The target is a PepSY domain-containing protein from Halovivax.

Target sequence: MTTTKSRVPTQGVPSVDAATRHAADALESAGYEAIDVSLPHRTRSTWIVPATTAAGRVRVHIDPRSGATRIVDLDE

Starting nanobody, numbered sequentially along the chain: QVQLQESGGGLVQPGGSLRLSCAASGRILSRSAMSWFRQAPGKEREFVATARWSTGRTFYADSVQGRFTVSRDNAKNTVYLQMNSLKPEDTAVYYCAIFQFEDIDNPKKYWGQGTQVTVSS

Modelled complex:
């Protein structure tokens, strides 16, 4: 059973610039301060967006279809 | 919850030094960051420095790098900010903050009441 999956037709997180903004918004909404987002990196299924904050270094994982985010603490 | 009290502020001449302290009361999680922010009149609050509670890793704003040193004493639940080579533009109310990561997606933030630092001739 093999299916070729087309790109998601809805407005997800389609670009580096979109991933940058999305990660910054997610961190700000979560309550992080002094956010400085670094260059996003795309895997097959996920945007990986490193950032520094007043609380230390984090990585934001973004589902490019849904925009769902998960924050990973890099200093623990 | 956590309460924070800053101390050590005052009036100092340009080029002088001050040491701020921030004592925390209450439960501090091992995965926490203790930070200094400052706010000058008419300006937005800005980040100054952070120490991670368990690892001791530190982070500084560019404007203070090389002049300020943050440190912590875990046994006393206290973080310090050593401020050297002070300039008039360092004049501000300095706030201590703690970020607690019970939930990394929604860290709890606690703020102190602030201590005034004035750098003037």
């Amino acid at each position: 059973m093999t299916t070729t999956k087309s790109r998601v037709p809805t407005q997800g997180v389609p670009s580096v610039d979109a991933a940058t903004r999305h990660a910054a918004d997610a961190l700000e909404s979560a309550g992080y301060e002094a956010i400085d987002v670094s260059l996003p990196h795309r895997t097959r299924s996920t945007w990986i967006v490193p950032a520094t904050t007043a609380a230390g270094r984090v990585r934001v994982h973004i589902d490019p279809r849904s925009g769902a985010t998960r924050i990973v603490d890099l200093d623990e | 919850q956590v309460q924070l009290q800053e101390s050590g502020g005052g009036l100092v001449q340009p080029g002088g030094s001050l040491r701020l302290s921030c004592a925390a009361s209450g439960r501090i999680l091992s995965r926490s960051a203790m930070s200094w922010f400052r706010q000058a009149p008419g300006k937005e609050r800005e980040f100054v420095a952070t120490a991670r509670w368990s690892t001791g890793r530190t982070f500084y704003a560019d404007s203070v790098q090389g002049r300020f040193t943050v440190s912590r004493d875990n046994a006393k639940n206290t973080v310090y900010l050593q401020m050297n080579s002070l300039k008039p533009e360092d004049t501000a109310v300095y706030y201590c903050a703690i970020f607690q990561f019970e939930d990394i997606d929604n860290p709890k933030k606690y703020w102190g009441q602030g201590t005034q630092v004035t750098v003037s001739s």

Every structure and every effect on binding described here is computed, not measured.

## Round 1: Position 99

What does F99R do in the binder's CDR3? It is predicted to diminish binding greatly. F99 rests against target E33, A54 and A55, whereas arginine turns toward G31 and Y32 and hydrogen-bonds to the A30 and G31 backbone. Binder F37 also loses target A54, so the new bonds probably cannot repay the lost nonpolar packing.

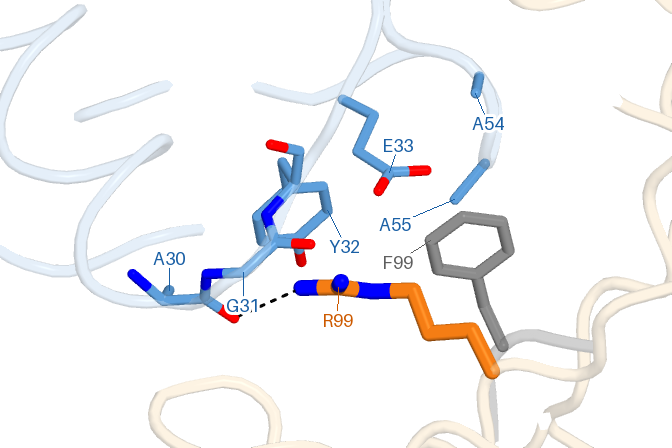
F99R near target A30 to E33, A54 and A55, with the old side chain gray, the new one orange and target residues blue. Each close-up shows one of several predicted models, with close polar atoms joined by dashes; the text counts only contacts that most of the models share.

## Round 2: Position 101

Can CDR3 accommodate F101Q? The design ranks about level with the parent, which stays. The phenylalanine lies against target Y32 and A55, while glutamine only grazes them and D73. The ring appears dispensable.

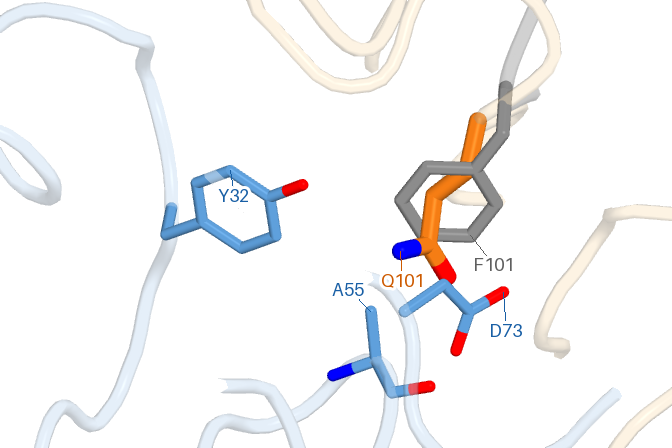
F101Q beside target Y32, A55 and D73.

## Round 3: Serine at 101

What about F101S? Predicted affinity decreases. Serine keeps no lasting contact with the target, suggesting that this position needs enough length to reach Y32 or A55.

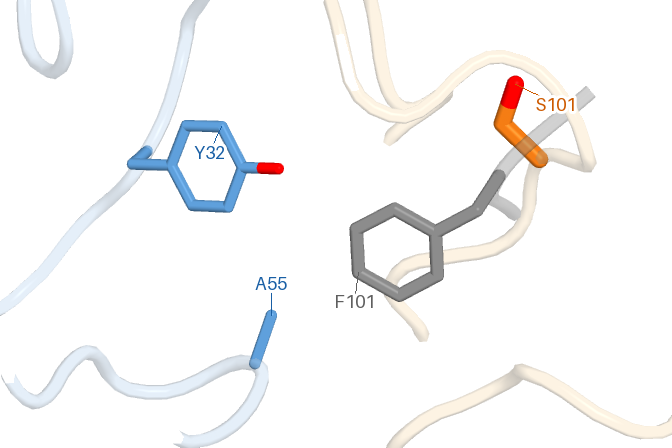
F101S with target Y32 and A55.

## Round 4: Position 30

Does S30K in CDR1 matter? Predicted binding is essentially unchanged, and the edit is dropped. Lysine, like serine, merely brushes target E76, forming no salt bridge.

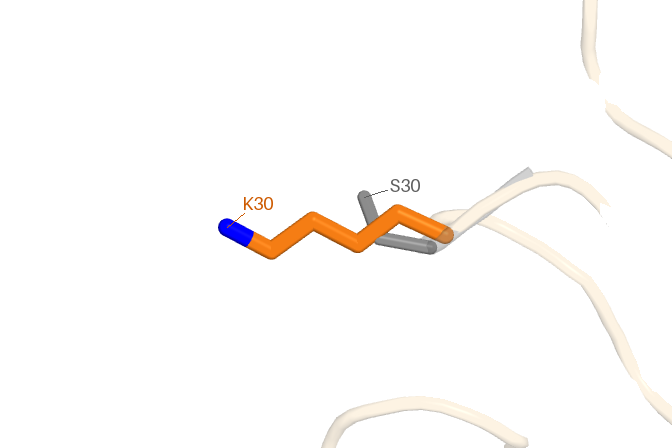
S30K, with no target residue near enough to draw.

## Round 5: Position 104

How does I104L fare in CDR3? It is a better predicted binder and becomes the parent. Both isomers lie against target I71 and D73 and hydrogen-bond through their backbone to Y32. Binder P107 gains contact with target A30, so leucine's different branching may let the loop settle more snugly.

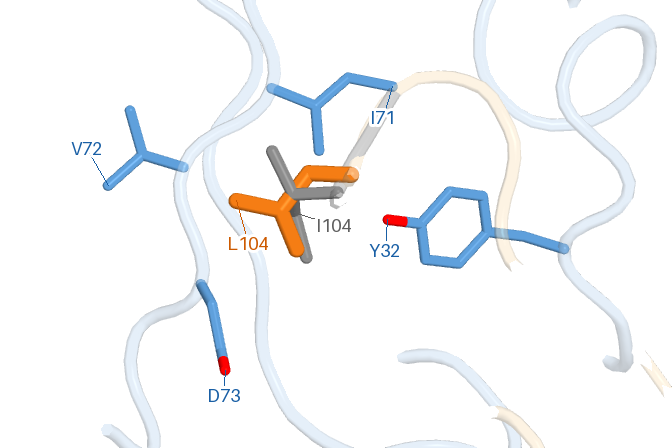
I104L among target Y32, I71, V72 and D73.

## Round 6: Position 105

What follows from D105H, next door? Predicted affinity increases, and the edit is kept. Aspartate hardly reaches target A30 and I71. Histidine lies along T69, R70 and I71 and hydrogen-bonds to the I71 backbone. A flat ring with polar nitrogens seems well suited to this strand.

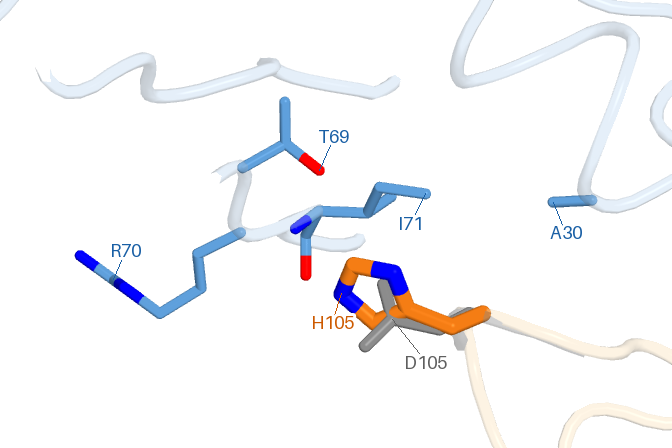
D105H beside target A30, T69, R70 and I71.

## Round 7: Positions 55 and 105

What happens with T55S + H105L? The pair ranks lower than the parent. In CDR2, binder residue 55 skims target D75 and E76 either way. L105 keeps I71 but gives up T69, R70 and the hydrogen bond. That loss is the likelier cause, though neither edit is tested alone.

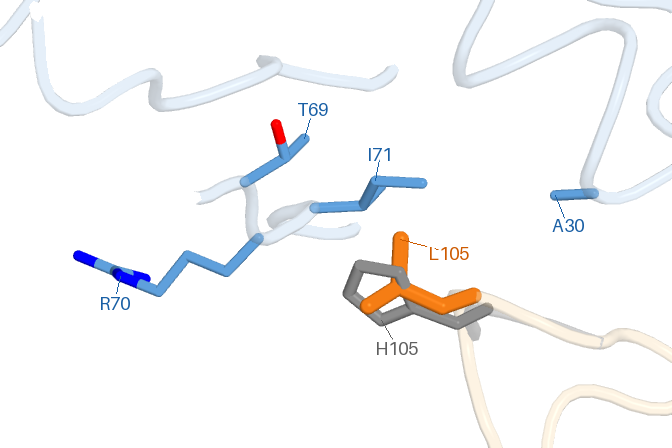
H105L with target A30, T69, R70 and I71.

## Round 8: Positions 52 and 105

Where does R52K + H105N lead? It gives a much poorer predicted binder. In CDR2, lysine retains arginine's hydrogen bond to the target A55 backbone and its salt bridge to D73, but trades the bridge to E76 for simple contact with D75. Asparagine scarcely meets the strand that histidine held, and binder R31 loses its own bridge to D73. Either edit could contribute.

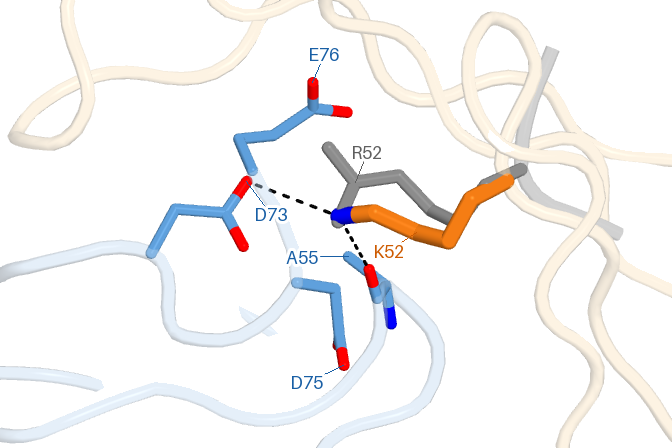
R52K near target A55, D73, D75 and E76.

## Round 9: Position 59

How does CDR2 respond to F59L? The ranking hardly moves, so the parent stands. The side chain leaves target G56 and D75 for target T52. Meanwhile, binder R52 gains a salt bridge to D75 and loses its hydrogen bond to A55. These exchanges may roughly cancel.

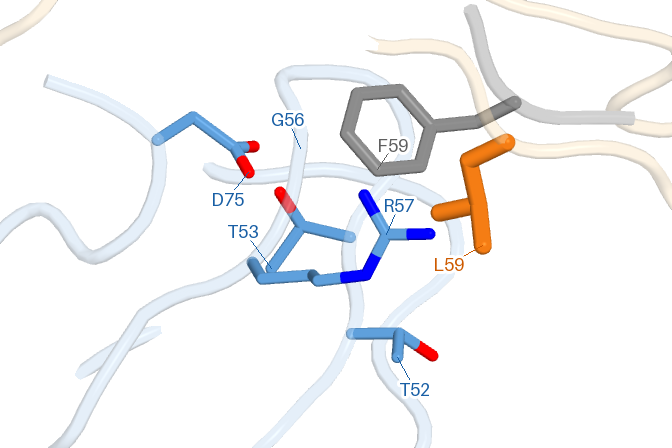
F59L with target T52, G56, R57 and D75.

## Round 10: Alanine at 104

What is the effect of L104A? It is inferior by the score. Alanine loses leucine's hold on target I71 and D73, and the loop shifts: binder H105 takes over the backbone bond to Y32 but lets go of R70. A methyl group seems too small to seat the loop as leucine does.

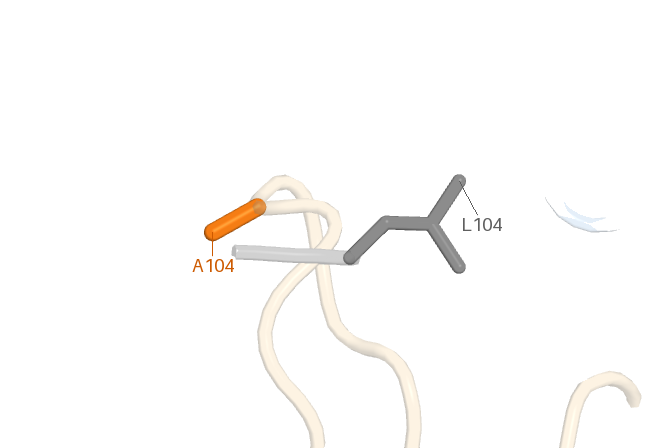
L104A, with the old binder overlaid on the new pose and no target residue near enough to draw.

## Round 11: Positions 33 and 99

How about A33Q + F99Y? Predicted affinity decreases sharply. In CDR1, glutamine adds target G56 to alanine's contact with A55, while tyrosine hydrogen-bonds to target E33 and meets A54 and A55. Elsewhere, binder R31, F59 and P107 lose E76, D75 and A30, respectively. Larger polar groups may crowd this patch, but the contacts do not settle which edit is responsible.

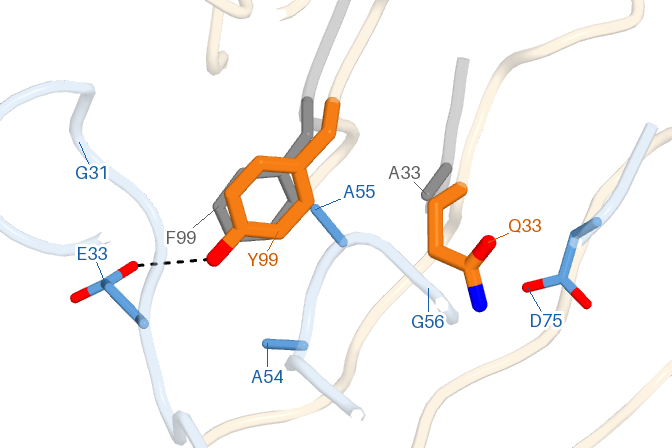
A33Q + F99Y around target E33, A54, A55 and G56.

## Round 12: Positions 55 and 101

What does T55S + F101L bring? The pair is predicted to boost binding, and both edits carry forward. Binder S55 remains peripheral, just grazing target D75. L101 releases Y32 but keeps target A55, and binder L104 adds V72. The smaller nonpolar side chain may ease the loop's fit, although the gain belongs to the pair.

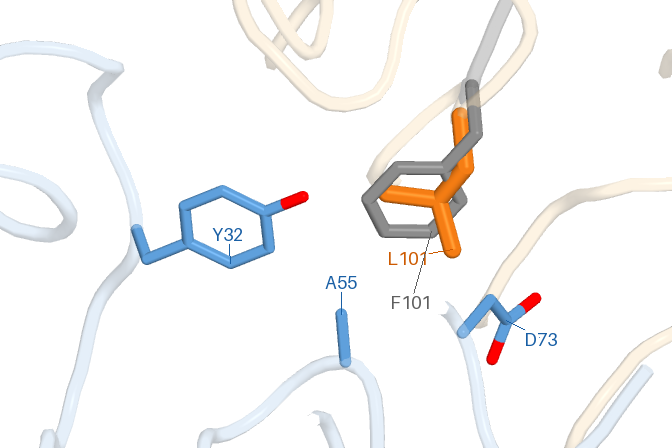
F101L beside target Y32, A55 and D73.

## Round 13: Position 101 again

How does the new parent take L101S? The variant ranks far lower. Contact with target A55 disappears and nothing replaces it. As in round 3, serine appears too short for the gap.

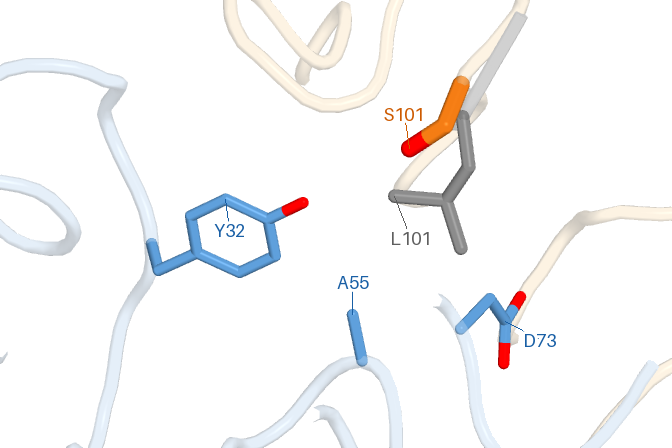
L101S with target Y32, A55 and D73.

## Round 14: Arginine at 104

With target D73 nearby, what does L104R do? It yields a poorer predicted binder. Arginine keeps the backbone bond to Y32 and contact with I71, V72 and D73, yet forms no salt bridge. The contacts leave the drop unexplained; placing a charge against nonpolar residues may be costly.

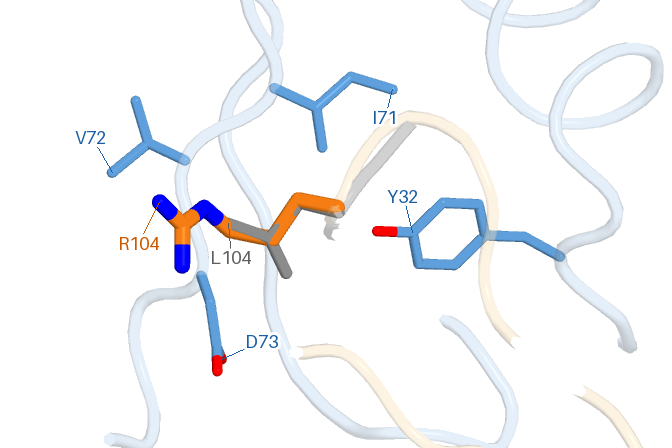
L104R among target Y32, I71, V72 and D73.

## Round 15: Position 50

Does T50S in CDR2 change anything? It is comparable by the score and is not kept. Serine preserves the hydrogen bond to the target A54 backbone while losing threonine's packing there, so the methyl group seems to add little.

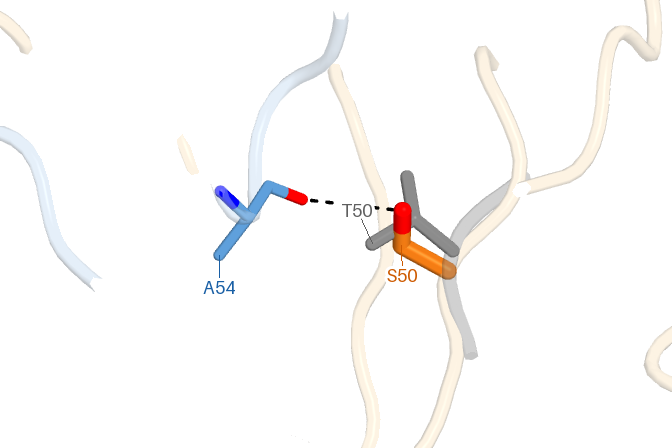
T50S beside target A54.

## Round 16: Positions 52 and 104

What comes of R52I + L104N? Predicted affinity decreases steeply, and the nanobody adopts a different pose. Arginine's links to target A55, D73 and D75 give way to a glancing touch on G31, and N104 has no stable contact. Two likely anchors vanish together, so their shares cannot be separated.

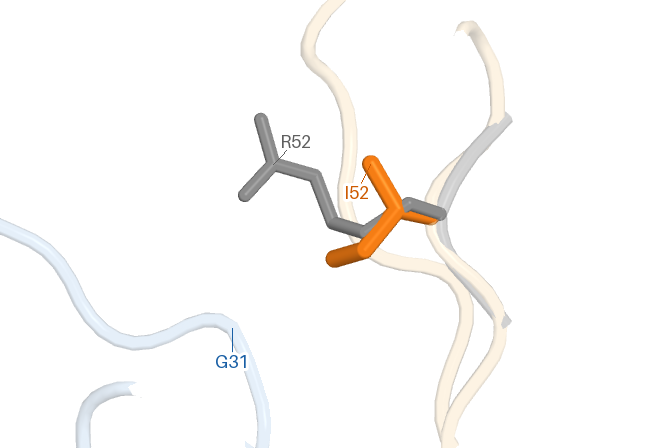
R52I near target G31, with the old binder overlaid on the new pose.

## Round 17: Tyrosine at 104

And L104Y? It ranks lower than the parent. Tyrosine keeps target Y32, I71 and D73 and adds a hydrogen bond to E76, but loses V72, while binder R31 loses its salt bridge to D73. The ring may be too bulky to leave its neighbors undisturbed.

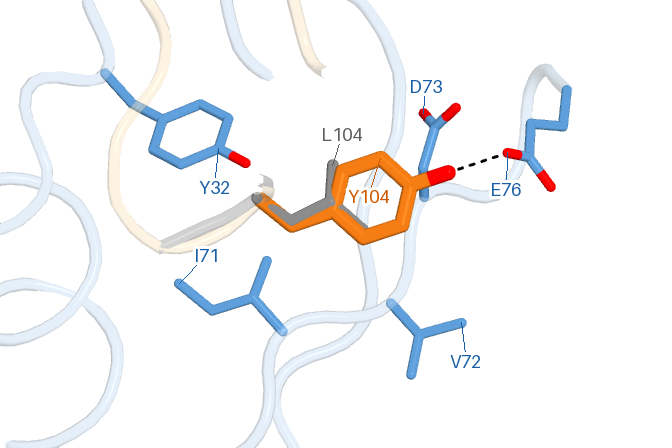
L104Y among target Y32, I71, V72, D73 and E76.

## What the target asks for

The best design comes from round 12 and carries T55S + F101L + I104L + D105H. It is a far better predicted binder than the start, with a confidently modelled interface.

Final sequence: QVQLQESGGGLVQPGGSLRLSCAASGRILSRSAMSWFRQAPGKEREFVATARWSSGRTFYADSVQGRFTVSRDNAKNTVYLQMNSLKPEDTAVYYCAIFQLEDLHNPKKYWGQGTQVTVSS

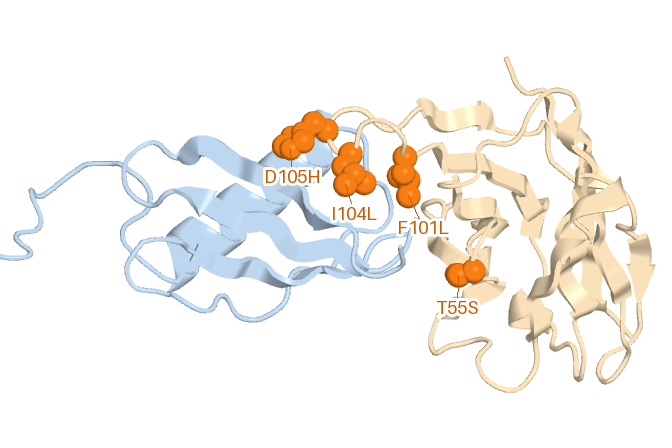
The final complex, with the target pale blue, the binder pale orange and side chains that differ from the start as orange spheres.

The predictions favor nonpolar cover for target A54 and A55, supplied by binder A33, F37, F47, F99 and L101, with hydroxyls at binder 35 and 50 bonding to the A54 backbone. Along the target strand containing I71, they favor a medium aliphatic side chain at binder 104, preferably leucine, and histidine at 105 for both packing and a hydrogen bond.

The favored design also meets the target's acids with positive charges: binder R31 and R52 at D73, binder R57 at D75, and binder R45 and K109 at E33. None of these is tested alone, though both designs that replace R52 rank far lower.

Binder positions 30, 50 and 59 tolerate the substitutions tried. The predictions argue against serine at 101, against alanine, arginine or tyrosine at 104, and against arginine at 99. Here, a new hydrogen bond tends to count for little when it comes at the expense of the surrounding fit.